# Tuning a minibinder against a flavin-dependent oxidoreductase

The target is an LLM class flavin-dependent oxidoreductase from a Chloroflexota bacterium, and the sequence shown may be just one domain of it. The site lies mainly along a helical stretch, with a strand and several loops nearby.

Target sequence: MLTPPRTPANTHHLTPNTSMKFGTFHLFQKPPGWGDEDVFRAELEQIEKAEELGFDAVWLAEHHFQWYGIATDLMVIAGWVAARTQRVRIGTAIVVLPFHNPVRLAEQAATIDVMSGGRLDFGVGRGYQAAEYAGFGISMDESRARFNESMEVLLKAWTEETFSYDGQYTKVSEVTVLPKPVQKPHPPIYVASWMTPETIKYAAERGFPILAPAGLASDQIKTNYQLYRETLQSLGRDTSNLELPALVHIYVDDNDERGQQIGVEHSMRYGASLVTLGTPMQKGGQLSKEYEHYQEFGQAGRVVREYRQELMLFGNPDSVARKIQWMRDELGVRYVMCWMNMGGLEPDKVLRSMQLFASEVMPRFKTVEAAA

Starting binder, 68 residues: MKEKLLEKAKEFFGEEPIADFEFDYSNGNRFYAFKTKKGALAFTVDPKDKIIRLYFDDGYNTEIFFEA

Folding the sequences together gives this model.
């Protein structure tokens, strides 16, 4: 016997135009020949443009030690964004919890939430890059335990006036963390999700939205959203308006063929960098299930498809809009994280793509607001 | 055609690729890339299976070998 979704679907009628949210994603990649300040100048301009163009949010990615991304402290950058913007949500996609002192992180996040007037969306994850863990002297075997403990500390620090914690990695007695977040009981927490049902259930049980990272297959996104929805339903929670961010590559051009070529080639350049970084964590432990798809690269004589074409939103506005509509209607995606600055794409092309997306694509997916 | 291009990639790298990427353009051209830890070898093929662009990218630099 099938258990129907808790969302009322007593008709087979599909809503013709379901409103969606759109954010931009900022990796802070450092192309060859660029200085650090060139990277930040370009990304800052794009963040300010995103607000001007009506994007709902900007999302910042944390990386370390390699040109792959040089946004190393997302709270510092979020402070910069808070000062330069008035409306957009300021999201992290994601803070790598194992790399941070959670008491200090709680102070930083609360400060950003106060400074921004409650615009922080606090995305968290464990990270996956061996070089980042090695650079901090942290074993990847400890990643889940550190994440879980840090989450407990963060929640106590934000919600309790004074707390003590006696964990494996954090030991504090009678600490009062100030300020407290403006958003109560804490800033919205988003959890990065791959193929692990345990992480999806963890997030759903706590009311934390999941983030679908780039490279996740479309059928896996659909499966993850279904599990998330089912978990909420089992707890008696409303599932009628789930806004779960999904990260996708986007490039919009006036010319469809040029847009596809530029998008594909720059996405491929990003993908080449990912393969050269390596990912298997062999030292001192076994891979978790979340990391197993990276291990497939090690099988001799087998070629593994890394990306799904349907999640590469490249072309003219009509082509891009058709793929967004497919994501909405077939995958249940209602919140798109738009990765538009990828693989060394020139800043003026990024800004032009953002302009075309905002003027020619986004309006097709916004509910017309009532005049009164 | 993918199998033919895979063999060319094996010859280029001197090893088995560990990943691939494909994309079908709206105009009927097709994109294929094969990757190792050294980088990606990429082909654009027209609808008649003629290679019209071939390049290597290591994540930093692009080296174009052929472009029609």

Every effect described here is judged from a predicted complex, so both structures and outcomes are computed rather than measured. Each trial makes one replacement in the best design so far, called the reference, and is compared with it.

At the start, binder strands 1, 2 and 4 face the target's helical stretch from D256 to T276. Strand 1 also runs past target residues V303 to Q309, and a binder loop reaches the target's P32 and W67.

## The binder's strands and the loop before strand 1

The first trial, E16Q, ranks better than the starting design. In the loop before strand 1, both the glutamate and the glutamine rest against target G301, so the replacement removes a charge while keeping the shape and the contact.

The gains appear elsewhere: binder D20 now touches target R305, binder D24 adds a hydrogen bond to target Q309, and binder A40 meets target M268. The neutral residue may let the binder settle a little differently, although the local contact does not show why. E16Q is carried forward as the reference.

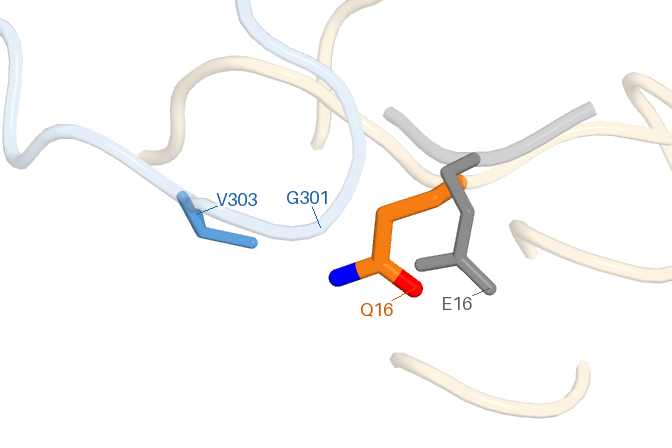
E16Q beside target G301 and V303, with the old side chain in gray, the new one in orange and target residues in blue. Throughout, dashed lines are the polar contacts of just the one model drawn; only those that persist from model to model count as bonds in the text.

L54A, on strand 4, ranks worse. Neither side chain makes a lasting contact with the target, yet binder D20 loses its packing and salt bridge with target R305. The effect is presumably indirect: leucine may support the binder's own fold in a way that the smaller alanine cannot.

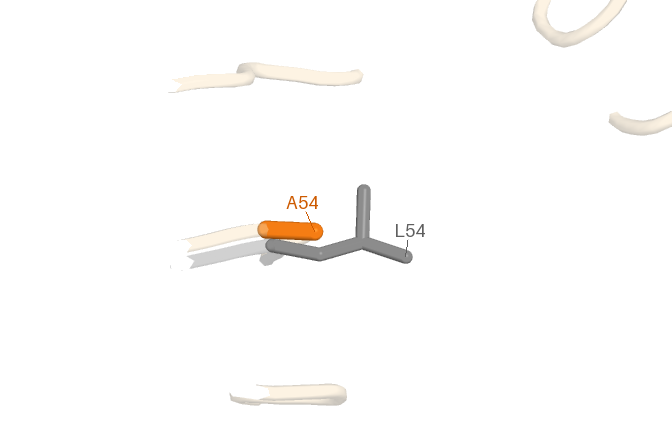
L54A, with no target residue near enough to be drawn.

With F31Y, the design ranks about level with the reference. The phenylalanine on strand 2 lies against target V264 and M268, and tyrosine does the same. The ring appears to supply what these hydrophobic residues need, while the added hydroxyl brings no evident benefit. The reference keeps F31.

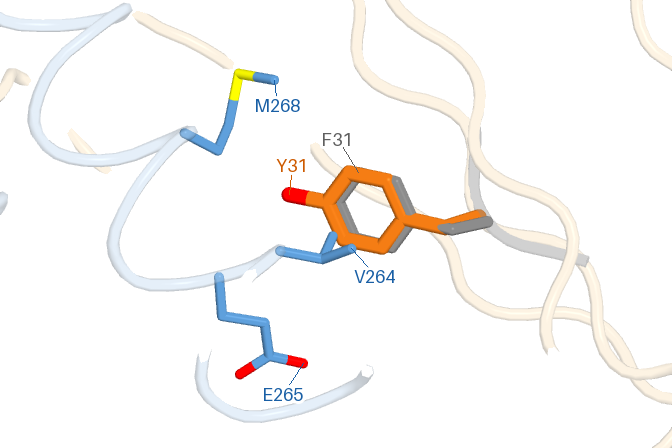
F31Y with target V264, E265 and M268.

At the same position, F31Q ranks far worse. The binder can no longer be placed on the target with confidence, so there are no new contacts to interpret. Since tyrosine is tolerated, the likely problem is the loss of a broad aromatic face over target V264 and M268, which a flexible polar amide replaces poorly.

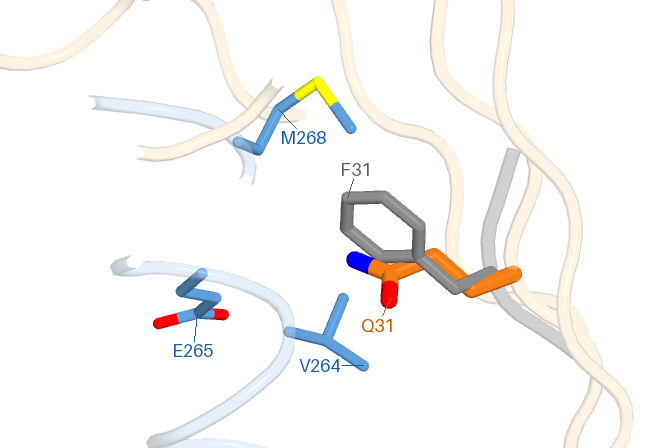
F31Q laid onto the earlier design's pose, with target V264, E265 and M268.

## The loop after strand 4, and strand 1

G59S ranks far worse than the reference. This loop glycine only grazes target R269, A272 and S273, but the serine variant has no reliably predicted position on the target. Glycine fits tight spaces and allows backbone angles that other residues resist, and either property could matter here.

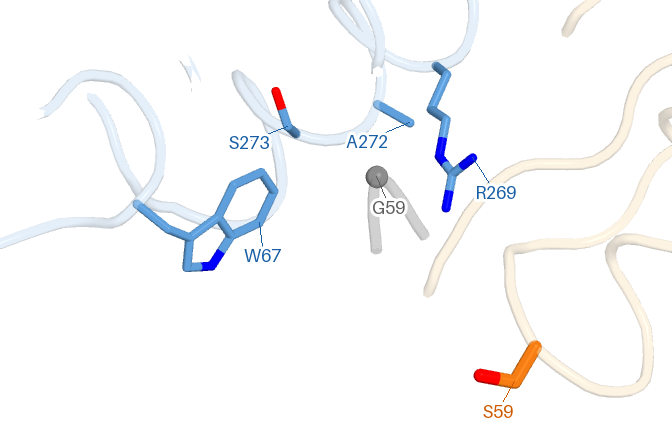
G59S laid onto the earlier design's pose, with target W67, R269, A272 and S273.

The next trial, G59D, also ranks far worse. The binder shifts, leaving the aspartate just brushing target P32. New contacts form, including binder A19 with target V275 and binder F21 with target G271, but binder D20 loses its contact with target V303 and its backbone hydrogen bond to target V304. With both a small neutral side chain and a charged one faring badly, the loop probably depends on glycine's size or flexibility.

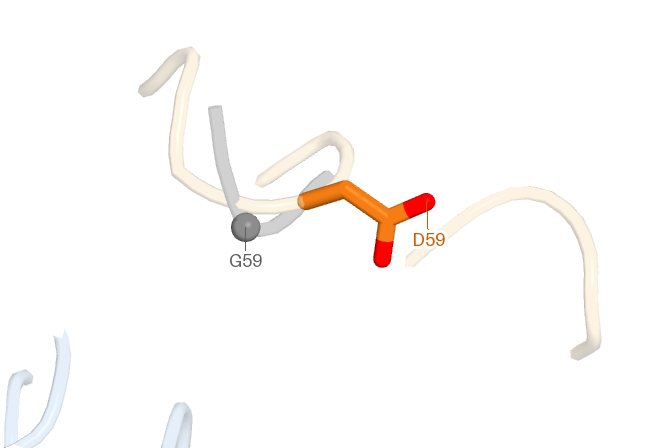
G59D with the old binder laid onto the new pose and no target residue near enough to be drawn.

On strand 1, I18E ranks far worse. In the reference, the isoleucine sits against target G298 and forms a backbone-to-backbone hydrogen bond with target V304. The glutamate instead lies against target V275 in a shifted pose, and binder D20 loses its backbone bonds to target V304 and E306.

Backbone bonds do not use the side chain, but they do need the chain held in place. Isoleucine is hydrophobic and favors strands, so a charged substitute plausibly unsettles this pairing.

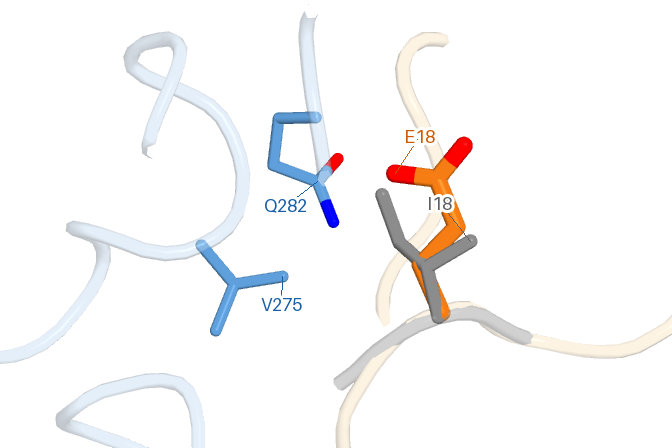
I18E with the old binder laid onto the new pose, showing target V275 and Q282.

Replacing the loop tyrosine, in Y60R, gives a design that ranks far worse. The tyrosine lies against target P32 and W67 while its backbone hydrogen-bonds to target R269; with arginine, the model finds no dependable arrangement for the complex. Aromatic rings pack well against proline and tryptophan. Arginine may give up that fit while also bringing positive charge near target R269.

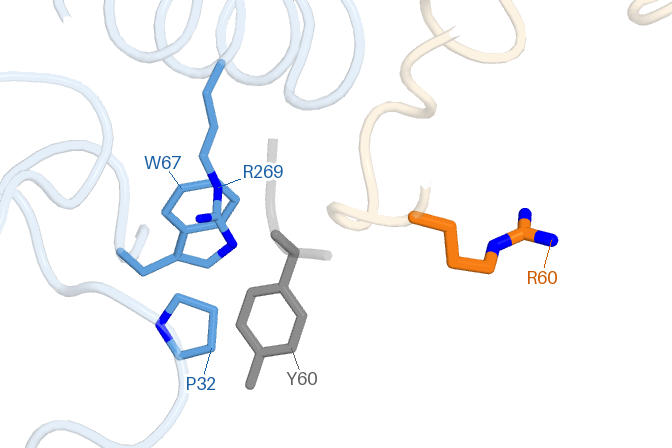
Y60R laid onto the earlier design's pose, with target P32, W67 and R269.

## Along the target's helical face

R53K, on strand 4, ranks worse. Both residues form a salt bridge with target E265, so the charge pairing survives. What disappears is the set of contacts gained with E16Q: binder D20 with target R305, the added bond from binder D24 to target Q309, and binder A40 with target M268. Arginine's broader charged group may hold the binder at a more suitable angle, though the salt bridge alone does not explain the difference.

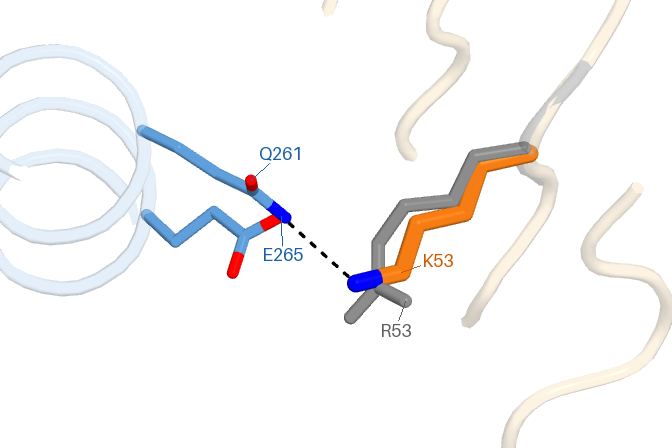
R53K with target Q261 and E265.

The trial of Y25N ranks far worse. In the reference, this strand 1 tyrosine spreads across target Q260, Q261 and V264, whereas the asparagine variant's placement is too uncertain to read. Asparagine can hydrogen-bond with glutamines, but it is probably too short to cover the same surface. Even a largely polar patch can offer useful packing to a ring.

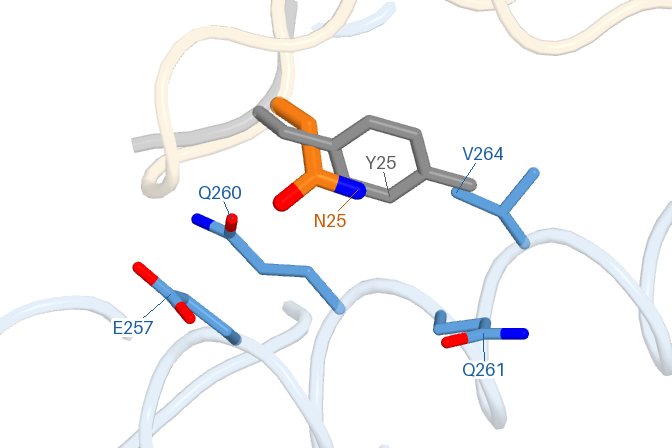
Y25N laid onto the earlier design's pose, with target E257, Q260, Q261 and V264.

D58T ranks worse than the reference. The loop aspartate makes a backbone hydrogen bond to target T276, which threonine reduces to a faint touch. Binder D20 also loses its packing and salt bridge with target R305. Aspartate suits turns, and the branched threonine may bend this loop less favorably.

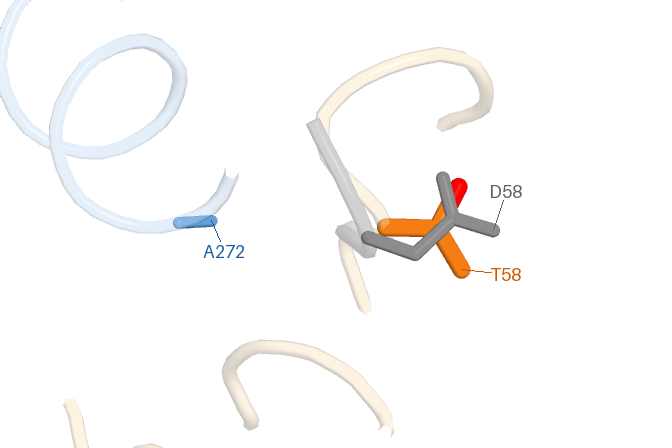
D58T with target A272.

## Strand 2 and its neighbors

With K35F, on strand 2, the design ranks far better. The lysine lies against target M268, G271 and E306 and forms a salt bridge with the last of these. Phenylalanine gives up the bridge, keeps target M268 and G271, and adds target A272, V275 and V304. These residues make a largely nonpolar patch, which probably suits a ring better than a charged chain.

Strand 1 adjusts as well. Binder I18 gains a backbone hydrogen bond to target R305, and binder A19 meets target V304 and R305, while binder D20 lets go of target V303 and V304. Binder K2 is also no longer close to the like charge of target R305. The D20 contacts are evidently not indispensable, even though G59D and I18E lose them too. The design with E16Q/K35F becomes the reference.

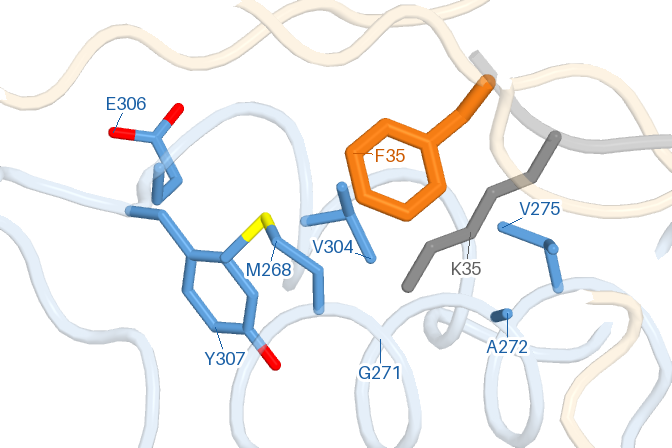
K35F with target M268, G271, A272, V275, V304, E306 and Y307.

Y55L leaves the ranking essentially unchanged. On strand 4, leucine keeps the tyrosine's contact with target E265 and also reaches target M268. Elsewhere there are trades: binder F21 gains target V264 but loses target M268, and binder Y60 loses its backbone bond to target R269, among other changes. Gains and losses appear to cancel, and the reference retains Y55.

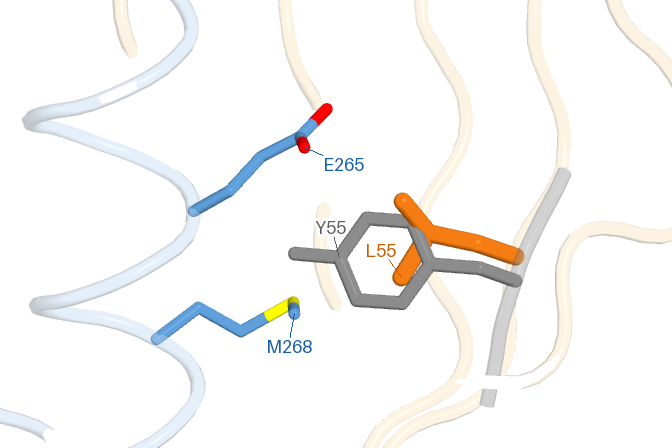
Y55L with target E265 and M268.

In the loop after strand 1, S26L ranks worse. The serine hydrogen-bonds to target D256 and Q260. Leucine touches both and preserves the backbone bond to Q260, but it has no hydroxyl for the side-chain bonds. Binder F23 also loses target M312, and binder D24 loses a bond to target Q309; a new bond from binder T62 to target R269 does not make up the difference. This polar spot seems to reward hydrogen bonding over hydrophobic bulk.

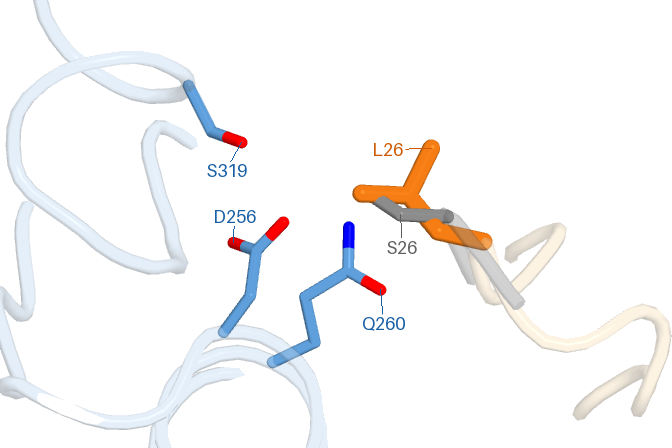
S26L with target D256, Q260 and S319.

Back on strand 2, F31D ranks far worse. The contacts with target V264 and M268 vanish, and the aspartate finds no consistent partner. The binder moves, pulling its A19 off target V304 and its F21 off target Y307 and R308. Together with the tyrosine and glutamine trials, this suggests that position 31 needs a large nonpolar face.

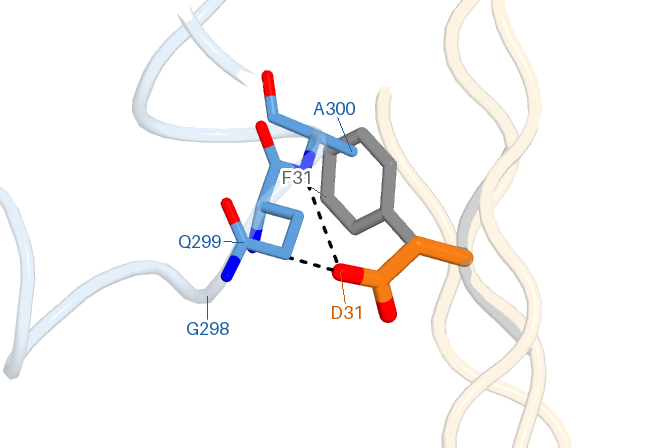
F31D with the old binder laid onto the new pose, showing target G298, Q299 and A300.

## What the target wants from a binder

The best design overall carries E16Q/K35F. It ranks far better than the start, and its interface is predicted with confidence.

Final binder: MKEKLLEKAKEFFGEQPIADFEFDYSNGNRFYAFFTKKGALAFTVDPKDKIIRLYFDDGYNTEIFFEA

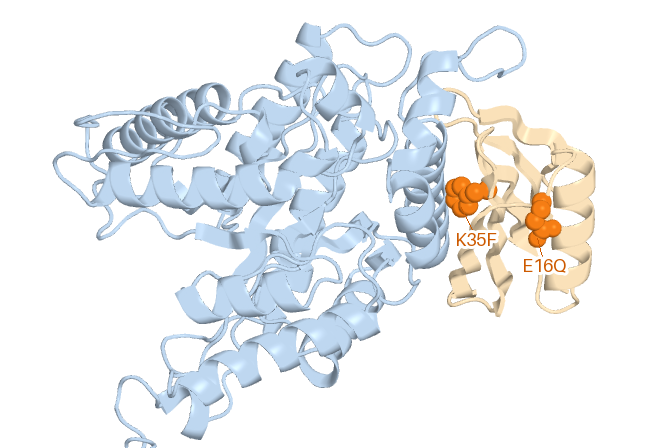
The whole final complex, with the target in pale blue, the binder in pale orange and the side chains changed by E16Q/K35F as orange spheres.

The predictions favor aromatic coverage of the target's hydrophobic surface: phenylalanine or tyrosine at binder position 31 over target V264 and M268, and phenylalanine at 35 among target M268, G271, A272, V275 and V304. They also favor binder Y25 against target Q260 and Q261, binder Y60 against target P32 and W67, and the hydrophobic I18 on strand 1. Binder F21 and F23 pack extensively too, but are untested.

At the polar spots, the predictions favor binder S26 bonding to target D256 and Q260, and arginine over lysine at binder position 53 opposite target E265. Elsewhere in the binder, they prefer glutamine to glutamate at 16, accept tyrosine or leucine at 55, and favor keeping L54, D58 and G59, probably for their shaping of the binder. They argue against trading the contacting rings or I18 for small polar or charged residues, putting hydrophobic bulk at 26, or adding a side chain at 59.